# Designing a minibinder against a Parcubacteria RelE toxin

The target was the addiction module toxin RelE from the Parcubacteria group. Its site comprised an exposed strand near the N-terminus, an adjacent helical surface and nearby loops.

Target sequence: MWEVVVLPHFKKVLKPLAKKHRDLLLTVLFELKNFDKNRAIKITEDVYKIRISPSSLPKGKSGGYRLYVLVMEIRKRLAPITIYYKSEKENLTLPELKDHLAIIMLELKDHKV

Starting binder, a 69-residue minibinder: EDDRVWVIPADGSAEEWVEEVIRLLRLFGDPEEVIEAIKEFLRKNPDDLPPEFREAFIELVEEFEEEEQ

Predicted structure:
């Protein structure tokens, strides 16, 4: 069972997307509540990617959002890093991920999480 | 804008989880927008949502709609 830490960076990234799909945040939080490494795609040692399909999104062959999540195994915590619609790109590049992760790590340190 | 960190605990009842999630949702919209988000979420695979979570969300929607009357 995972504790979920929602940091300011993720809130800023999510906000415009949640206007398009009203249930996106709920879908993200519920998926993280049920997070399972075996059903996720491992990107790095501590970062996983999962598919997010809100109800407001029409069901079709290409679908959904991709969520990158930081897994803090020792503390049993998850921190969503960033989220985007799949049709924009298959994966983040490593530099893009590094930029998002640097912000998330600083926020974790600043808030002593 | 709020720079707070939100922590959603791993343990607790379905009602406690729902309450914490609703407080976070209020950062993204007014009460009416939050209710619409809940309604849209409840339309997804109703059998995949455990009953205690579904009931907690439904009670919130019903309470809000009664206050509008």
């Amino acid at each position: 069972m995972w504790e979920v830490v929602v940091l300011p960076h993720f809130k800023k990234v999510l906000k415009p997307l949640a206007k398009k799909h009203r249930d996106l945040l709920l879908t993200v939080l519920f998926e993280l509540k049920n997070f399972d490494k075996n059903r996720a795609i491992k990107i790095t040692e501590d970062v996983y990617k999962i598919r997010i399909s809100p109800s407001s999104l029409p069901k079709g062959k290409s679908g959904g959002y991709r969520l990158y999540v930081l897994v803090m195994e020792i503390r049993k915590r998850l921190a969503p890093i960033t989220i985007y619609y799949k049709s924009e790109k298959e994966n983040l590049t490593l530099p893009e991920l590094k930029d998002h992760l640097a912000i998330i790590m600083l926020e974790l340190k600043d808030h002593k999480v | 804008e709020d720079d707070r960190v939100w922590v959603i605990p791993a343990d607790g009842s379905a009602e406690e989880w729902v309450e914490e999630v609703i407080r976070l949702l209020r950062l993204f919209g007014d009460p009416e927008e939050v209710i619409e988000a809940i309604k849209e979420f409840l339309r997804k695979n109703p059998d995949d949502l455990p009953p205690e979570f579904r009931e907690a969300f439904i009670e919130l929607v019903e309470e809000f709609e009664e206050e509008e009357q």

Every structure and effect described here was computed, and none was measured. Each step made substitutions in the parent sequence, meaning the best binder so far, and was compared with it.

## The second helix and its surroundings

In this binder, p.Val5Leu, p.Ala37Val and p.Ile38Val together reduced predicted binding. Leu5, just before the binder's strand, added target Val5 to its neighbours Leu7 and His111. In the second helix, Val37 reached target Asp23 as well as Arg22, while Val38 lost a marginal contact with target Leu26. The added contacts brought no net benefit, and the parent sequence stayed.

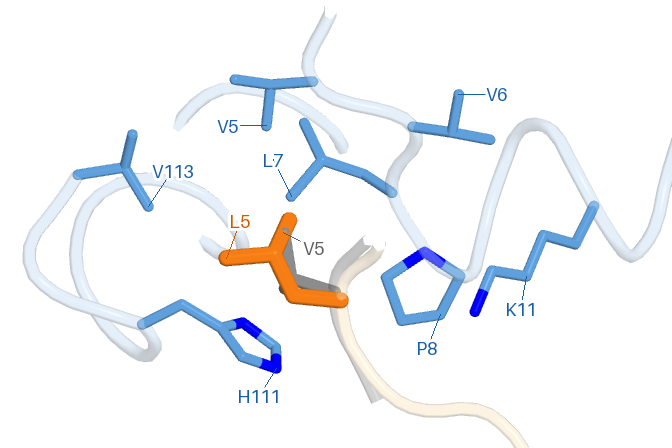
Binder p.Val5Leu near target Val5, Leu7 and His111, with the old side chain gray, the new one orange and target residues blue. Each close-up shows one of several predicted models, with close polar atoms joined by dashes; the text follows the consensus of the predictions, so the two can differ.

In the p.Ala37Gly variant, the modelled hold on the target was stronger. Alanine had rested against target Arg22, whereas glycine only grazed Arg22 and Asp23. Removing the methyl group may have let the helix settle against this target loop, and binder Glu40 now formed a salt bridge with Arg22. This variant became the parent sequence.

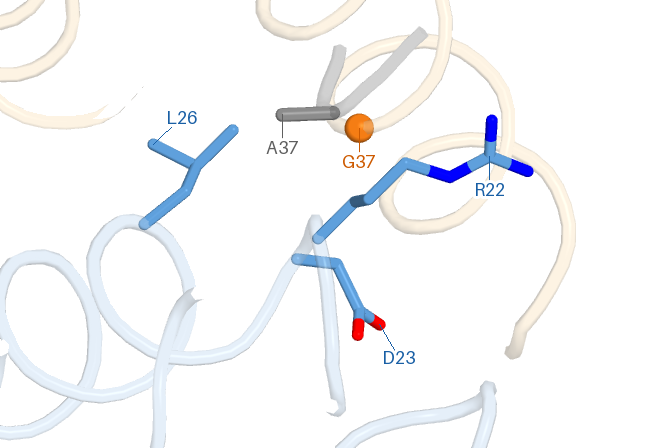
Binder p.Ala37Gly beside target Arg22, Asp23 and Leu26.

For the p.Asp3Lys, p.Ala10Trp and p.Glu40Gln variant, predicted affinity held roughly steady. Loop positions 3 and 10 kept their partners, target His111 and target residues 1 to 3, respectively. Gln40 gave up the salt bridge to target Arg22 but also removed a negative charge beside target Asp23, possibly an even trade. The set was not retained.

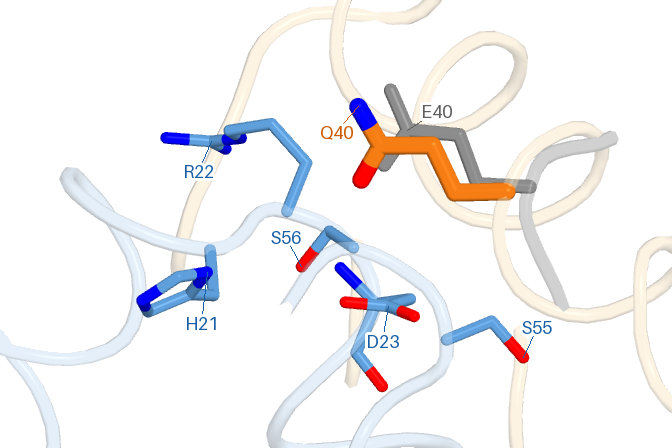
Binder p.Glu40Gln near target Arg22, Asp23, Ser55 and Ser56.

Given p.Arg4Gly, p.Glu36Pro and p.Phe41Met, the model expected diminished binding. Gly4 preserved a backbone hydrogen bond to target Lys11, but Pro36, a poor helix former, lost target Arg22. Phe41 had spanned target Leu26, Thr27 and Phe30, and methionine reached only Leu26. Either helix substitution could have contributed.

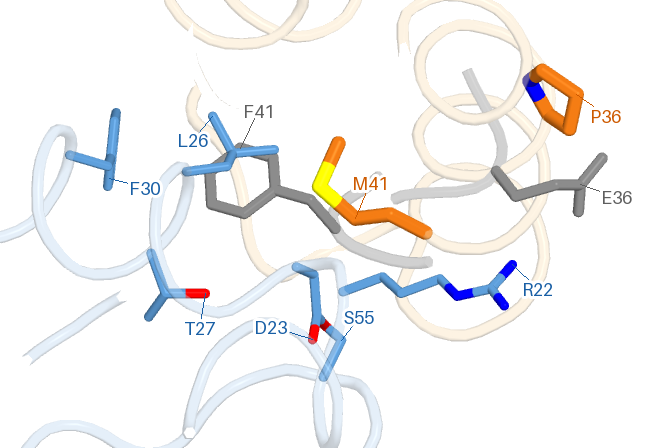
Binder p.Phe41Met and p.Glu36Pro facing target Arg22, Leu26, Thr27 and Phe30.

The sequence containing p.Phe41His alone was predicted to bind far more loosely. Histidine kept target Leu26 and hydrogen-bonded to target Asp23 and Ser55, but abandoned Thr27 and Phe30. Polar bonds apparently could not replace a broad hydrophobic ring on this patch.

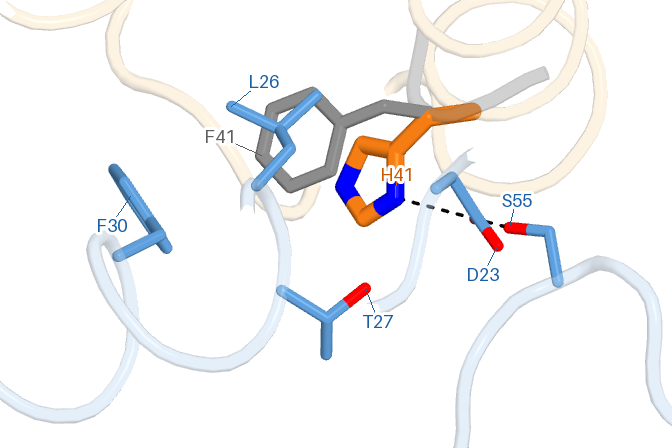
Binder p.Phe41His among target Asp23, Leu26, Phe30 and Ser55.

Grafting p.Val7Trp, p.Ile38Met and p.Glu40Asn onto the parent sequence loosened its predicted grip. On the strand, Trp7 extended beyond target Glu3 to Val5, Arg77 and Val113. Met38, like isoleucine, only brushed target Leu26, and Asn40 lost target Arg22. The tryptophan's wider reach did not rescue the combination.

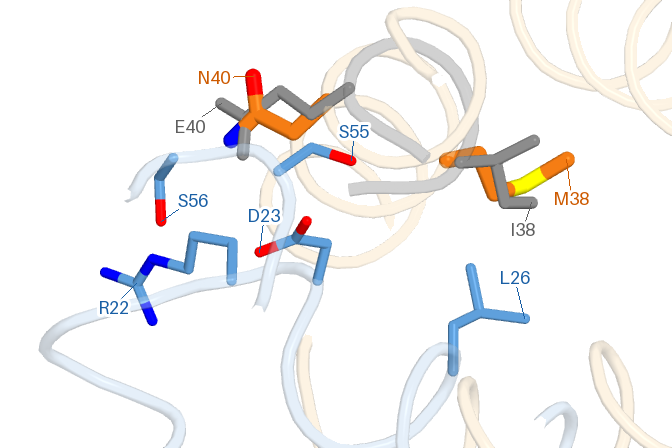
Binder p.Glu40Asn and p.Ile38Met near target Arg22, Asp23 and Leu26.

In this binder, p.Glu36Val, p.Phe41Ile and p.Phe57Met sharply reduced computed binding. Val36 lost target Arg22, Ile41 retained only target Leu26, and position 57 in the third helix shifted from target Leu26 to Phe30. The result fitted a need for phenylalanine at 41, although the three effects were not separated.

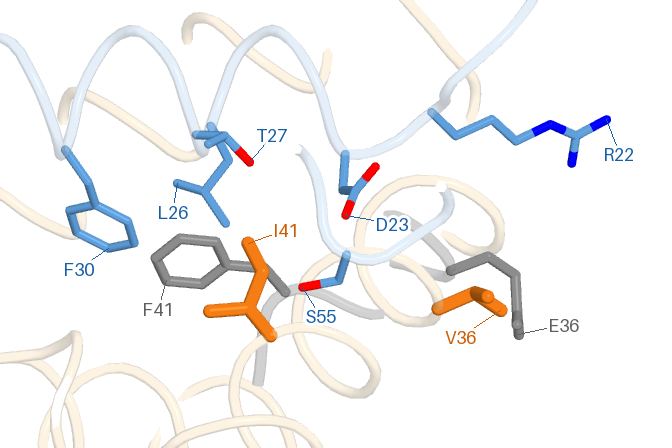
Binder p.Phe41Ile and p.Glu36Val opposite target Arg22, Leu26, Thr27 and Phe30.

## The hydrophobic contacts and the strand

In the p.Phe28Gln variant, the predicted hold was weaker. Phe28, on the binder's first helix, had lain among target Lys11, Leu14, Lys15 and Leu25, while glutamine made only a glancing contact with Lys11. The leucines and the nonpolar stems of the lysines probably suited a large hydrophobic group better than an amide.

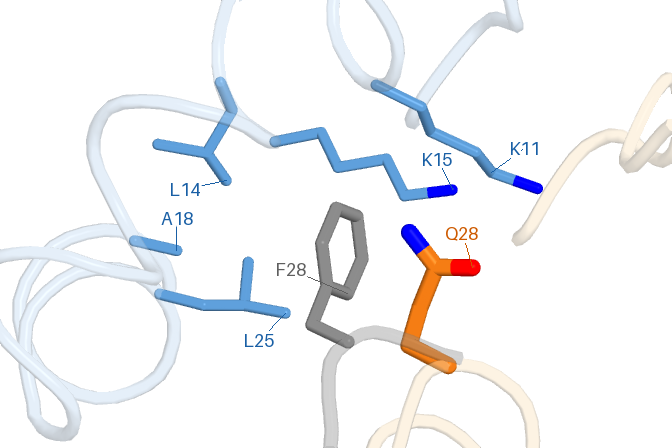
Binder p.Phe28Gln beside target Lys11, Leu14, Lys15 and Leu25.

For the p.Val5Gly, p.Phe28Met and p.Glu40Asp variant, modelled affinity declined steeply. Met28 kept the ring's partners, and Asp40 kept the salt bridge to target Arg22 while losing the hydrogen bond to target Ser55. Gly5 gave up valine's close fit against target Leu7, His111 and Val113. That loss, with added flexibility before the strand, was a plausible but untested cause.

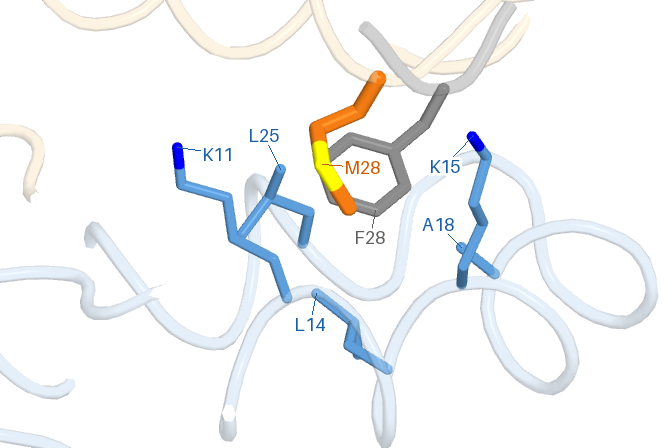
Binder p.Phe28Met among target Lys11, Leu14, Lys15 and Leu25.

Given p.Ile8Met alone, the model expected poorer binding. The backbone hydrogen bond to target Val4 survived, and methionine added side-chain contact there, so the contacts offered little explanation. Isoleucine's branched side chain generally favours strands and may have held this one better.

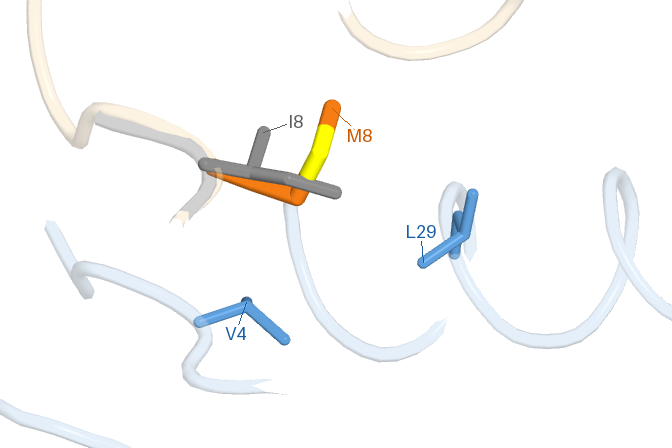
Binder p.Ile8Met near target Val4 and Leu29.

The sequence containing only p.Phe41Met was predicted to bind much more loosely. Methionine again kept target Leu26 while losing Thr27 and Phe30, suggesting that hydrophobicity without the ring's breadth was insufficient. Why the earlier combination containing this substitution suffered less was unclear.

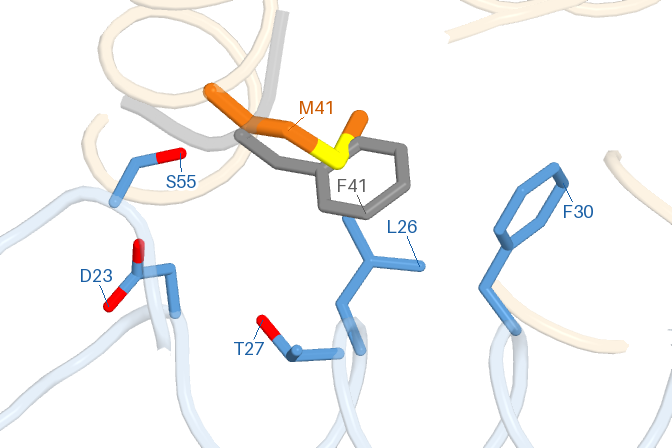
Binder p.Phe41Met facing target Leu26, Thr27 and Phe30.

## The polar edge and the first helix

Grafting p.Gly37Ala, p.Glu40Arg and p.Lys44Arg onto the parent sequence greatly loosened its modelled grip. Ala37 restored the methyl group whose removal had helped. Arg40 lost contact with target Arg22 and Asp23, and its charge may have been repelled by Arg22. In the loop after the second helix, Arg44 stayed against target Ser55 and added a hydrogen bond to the backbone of target Ser53, which did not save the set.

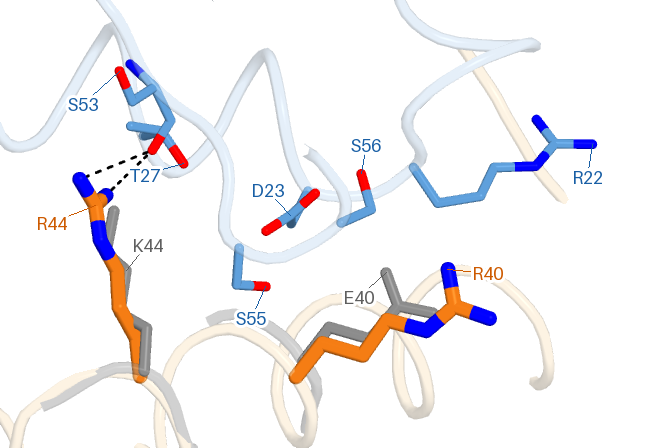
Binder p.Glu40Arg and p.Lys44Arg near target Arg22, Asp23, Ser53 and Ser55.

In this binder, p.Glu1Arg, p.Val21Gln and p.Glu40Val greatly reduced predicted binding. Position 1 had no lasting target contact in either form. Gln21 moved from target Leu29 to Leu26, placing a polar group on a hydrophobic surface, and Val40 lost both the salt bridge to target Arg22 and the hydrogen bond to target Ser55. Either change may have been costly.

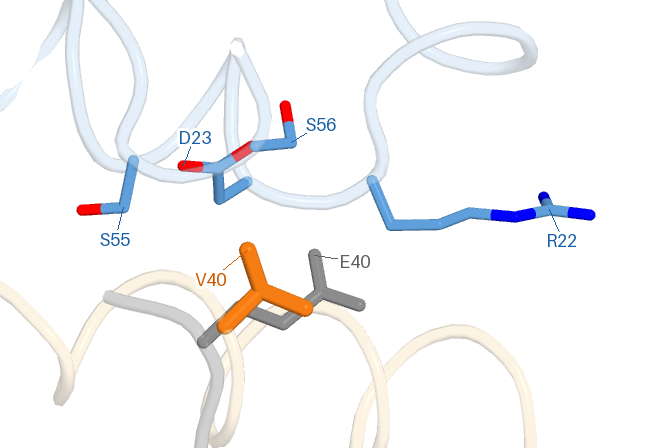
Binder p.Glu40Val beside target Arg22, Asp23, Ser55 and Ser56.

In the p.Leu24Val, p.Phe28Leu and p.Phe57Met variant, the computed hold was far weaker. Leu24 had touched target Val6, Leu25 and Leu29, whereas valine merely skimmed Leu25. Leu28 kept only target Leu25, and Met57 remained on target Leu26. Shrinking two neighbouring side chains on the first helix may have left that face underfilled.

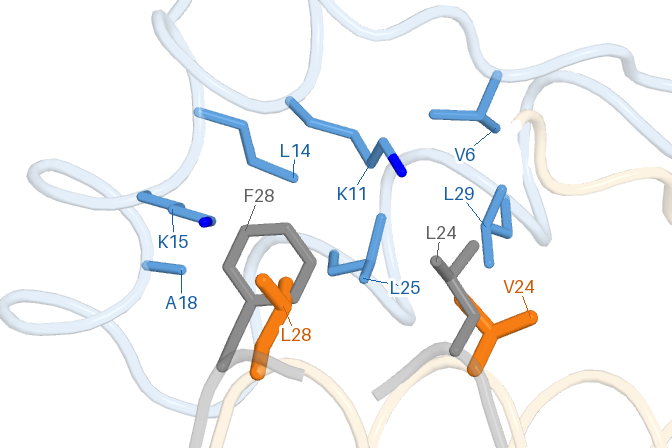
Binder p.Phe28Leu and p.Leu24Val near target Val6, Lys11, Leu14, Leu25 and Leu29.

For the p.Asp2Thr, p.Leu24Pro and p.Leu49Ile variant, predicted affinity fell heavily. Thr2 lost the salt bridge and hydrogen bond to target Lys11, and Ile49, in a loop, left target Phe30. Pro24 made no stable target contact and may also have distorted the first helix.

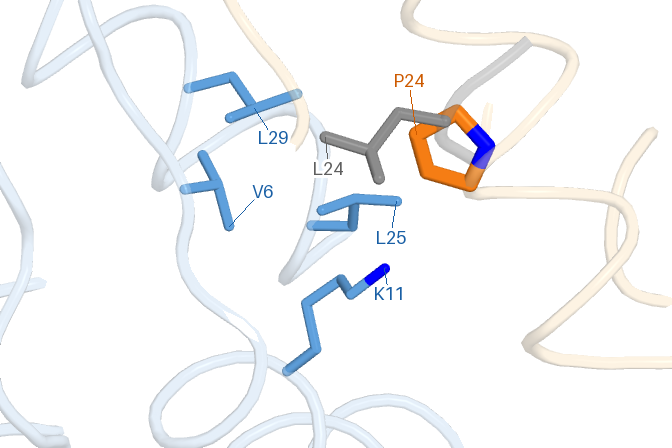
Binder p.Leu24Pro opposite target Val6, Leu25 and Leu29.

Given p.Ile8Met, p.Phe28Tyr and p.Lys44Arg, the model expected weaker binding. Tyr28 kept phenylalanine's partners, reached target Ala18 and hydrogen-bonded to the backbone of target Lys11. Arg44 remained on target Ser55 but approached the like charge of target Lys59. Met8 again leaned on target Val4 and had been unfavourable alone, so tyrosine's own effect remained unknown.

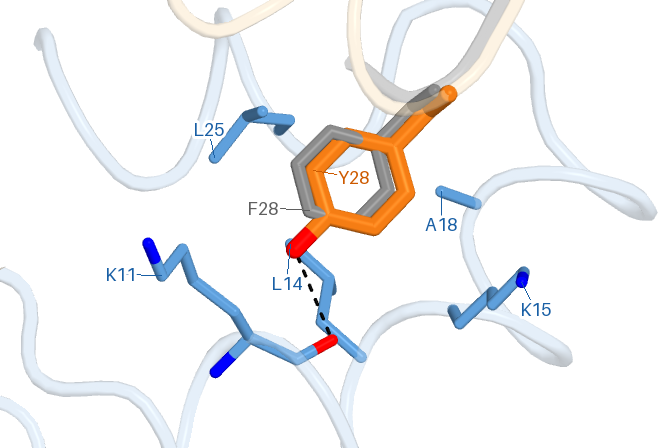
Binder p.Phe28Tyr among target Lys11, Leu14, Lys15, Ala18 and Leu25.

## The margins of the site

The sequence containing p.Val7Arg, p.Leu24Val and p.Lys44Met was predicted to bind more tightly. Arg7 lost target Glu3 and sat near the like charge of target Arg77, while Val24 only lightly touched target Leu25 and Leu29, so neither offered an obvious gain. Met44 reached target Phe30 and formed a backbone hydrogen bond to target Ser55. Extra hydrophobic cover on Phe30 was a plausible explanation, though never isolated. All three substitutions entered the parent sequence.

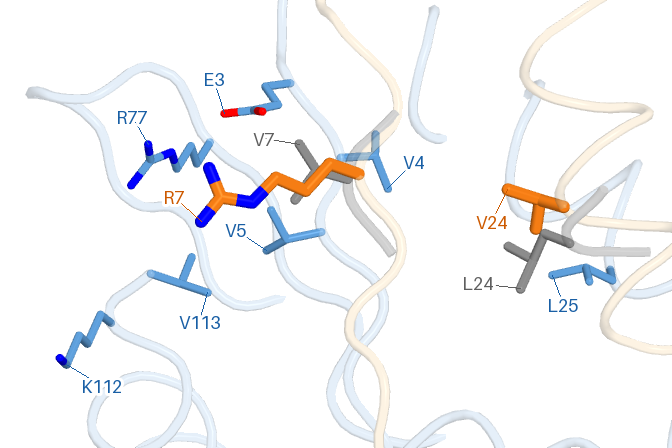
Binder p.Val7Arg and p.Leu24Val near target Glu3, Leu25 and Arg77.

Grafting p.Phe53Val onto this parent sequence left its predicted grip about the same. The third-helix ring had touched target Lys33, and valine lost that contact while binder Pro50 gained one with target Phe30. The Lys33 contact seemed dispensable, but the substitution was not kept.

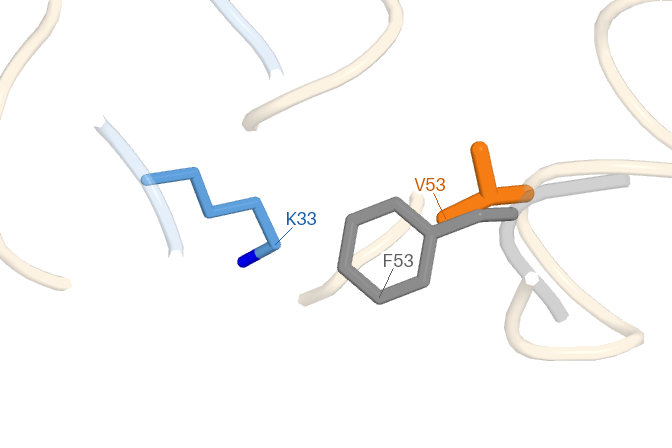
Binder p.Phe53Val beside target Lys33.

## What the predictions favoured

The best design carried p.Val7Arg, p.Leu24Val, p.Ala37Gly and p.Lys44Met. Its modelled interface was confident, and its predicted binding was far better than that of the starting binder.

Best sequence: EDDRVWRIPADGSAEEWVEEVIRVLRLFGDPEEVIEGIKEFLRMNPDDLPPEFREAFIELVEEFEEEEQ

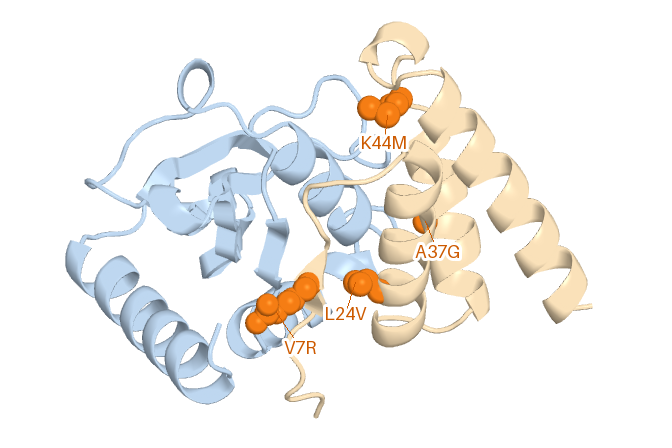
The final complex, with the target pale blue, the binder pale orange and side chains that differ from the start as orange spheres.

The predictions favoured a binder strand paired through Trp6 and Ile8 with target Val6 and Val4, alongside broad hydrophobic cover of the target's helices. Binder Phe41 across target Leu26, Thr27 and Phe30 was the clearest requirement, and Phe28 among target Lys11, Leu14, Lys15 and Leu25 also mattered. Binder Val5, Trp17, Val21, Met44, Leu49 and Phe57 supplied further nonpolar contacts, though none was tested alone.

Beside target Arg22 and Asp23, the predictions preferred glycine at binder position 37 and accepted glutamate or, in one combination, glutamine at 40. Valine was tolerated at 24 in the design that kept Phe28, as it was at 53. They argued against histidine or methionine at 41, glutamine at 28 and methionine at 8, and less directly against helical prolines, glycine at 5 and arginine at 40.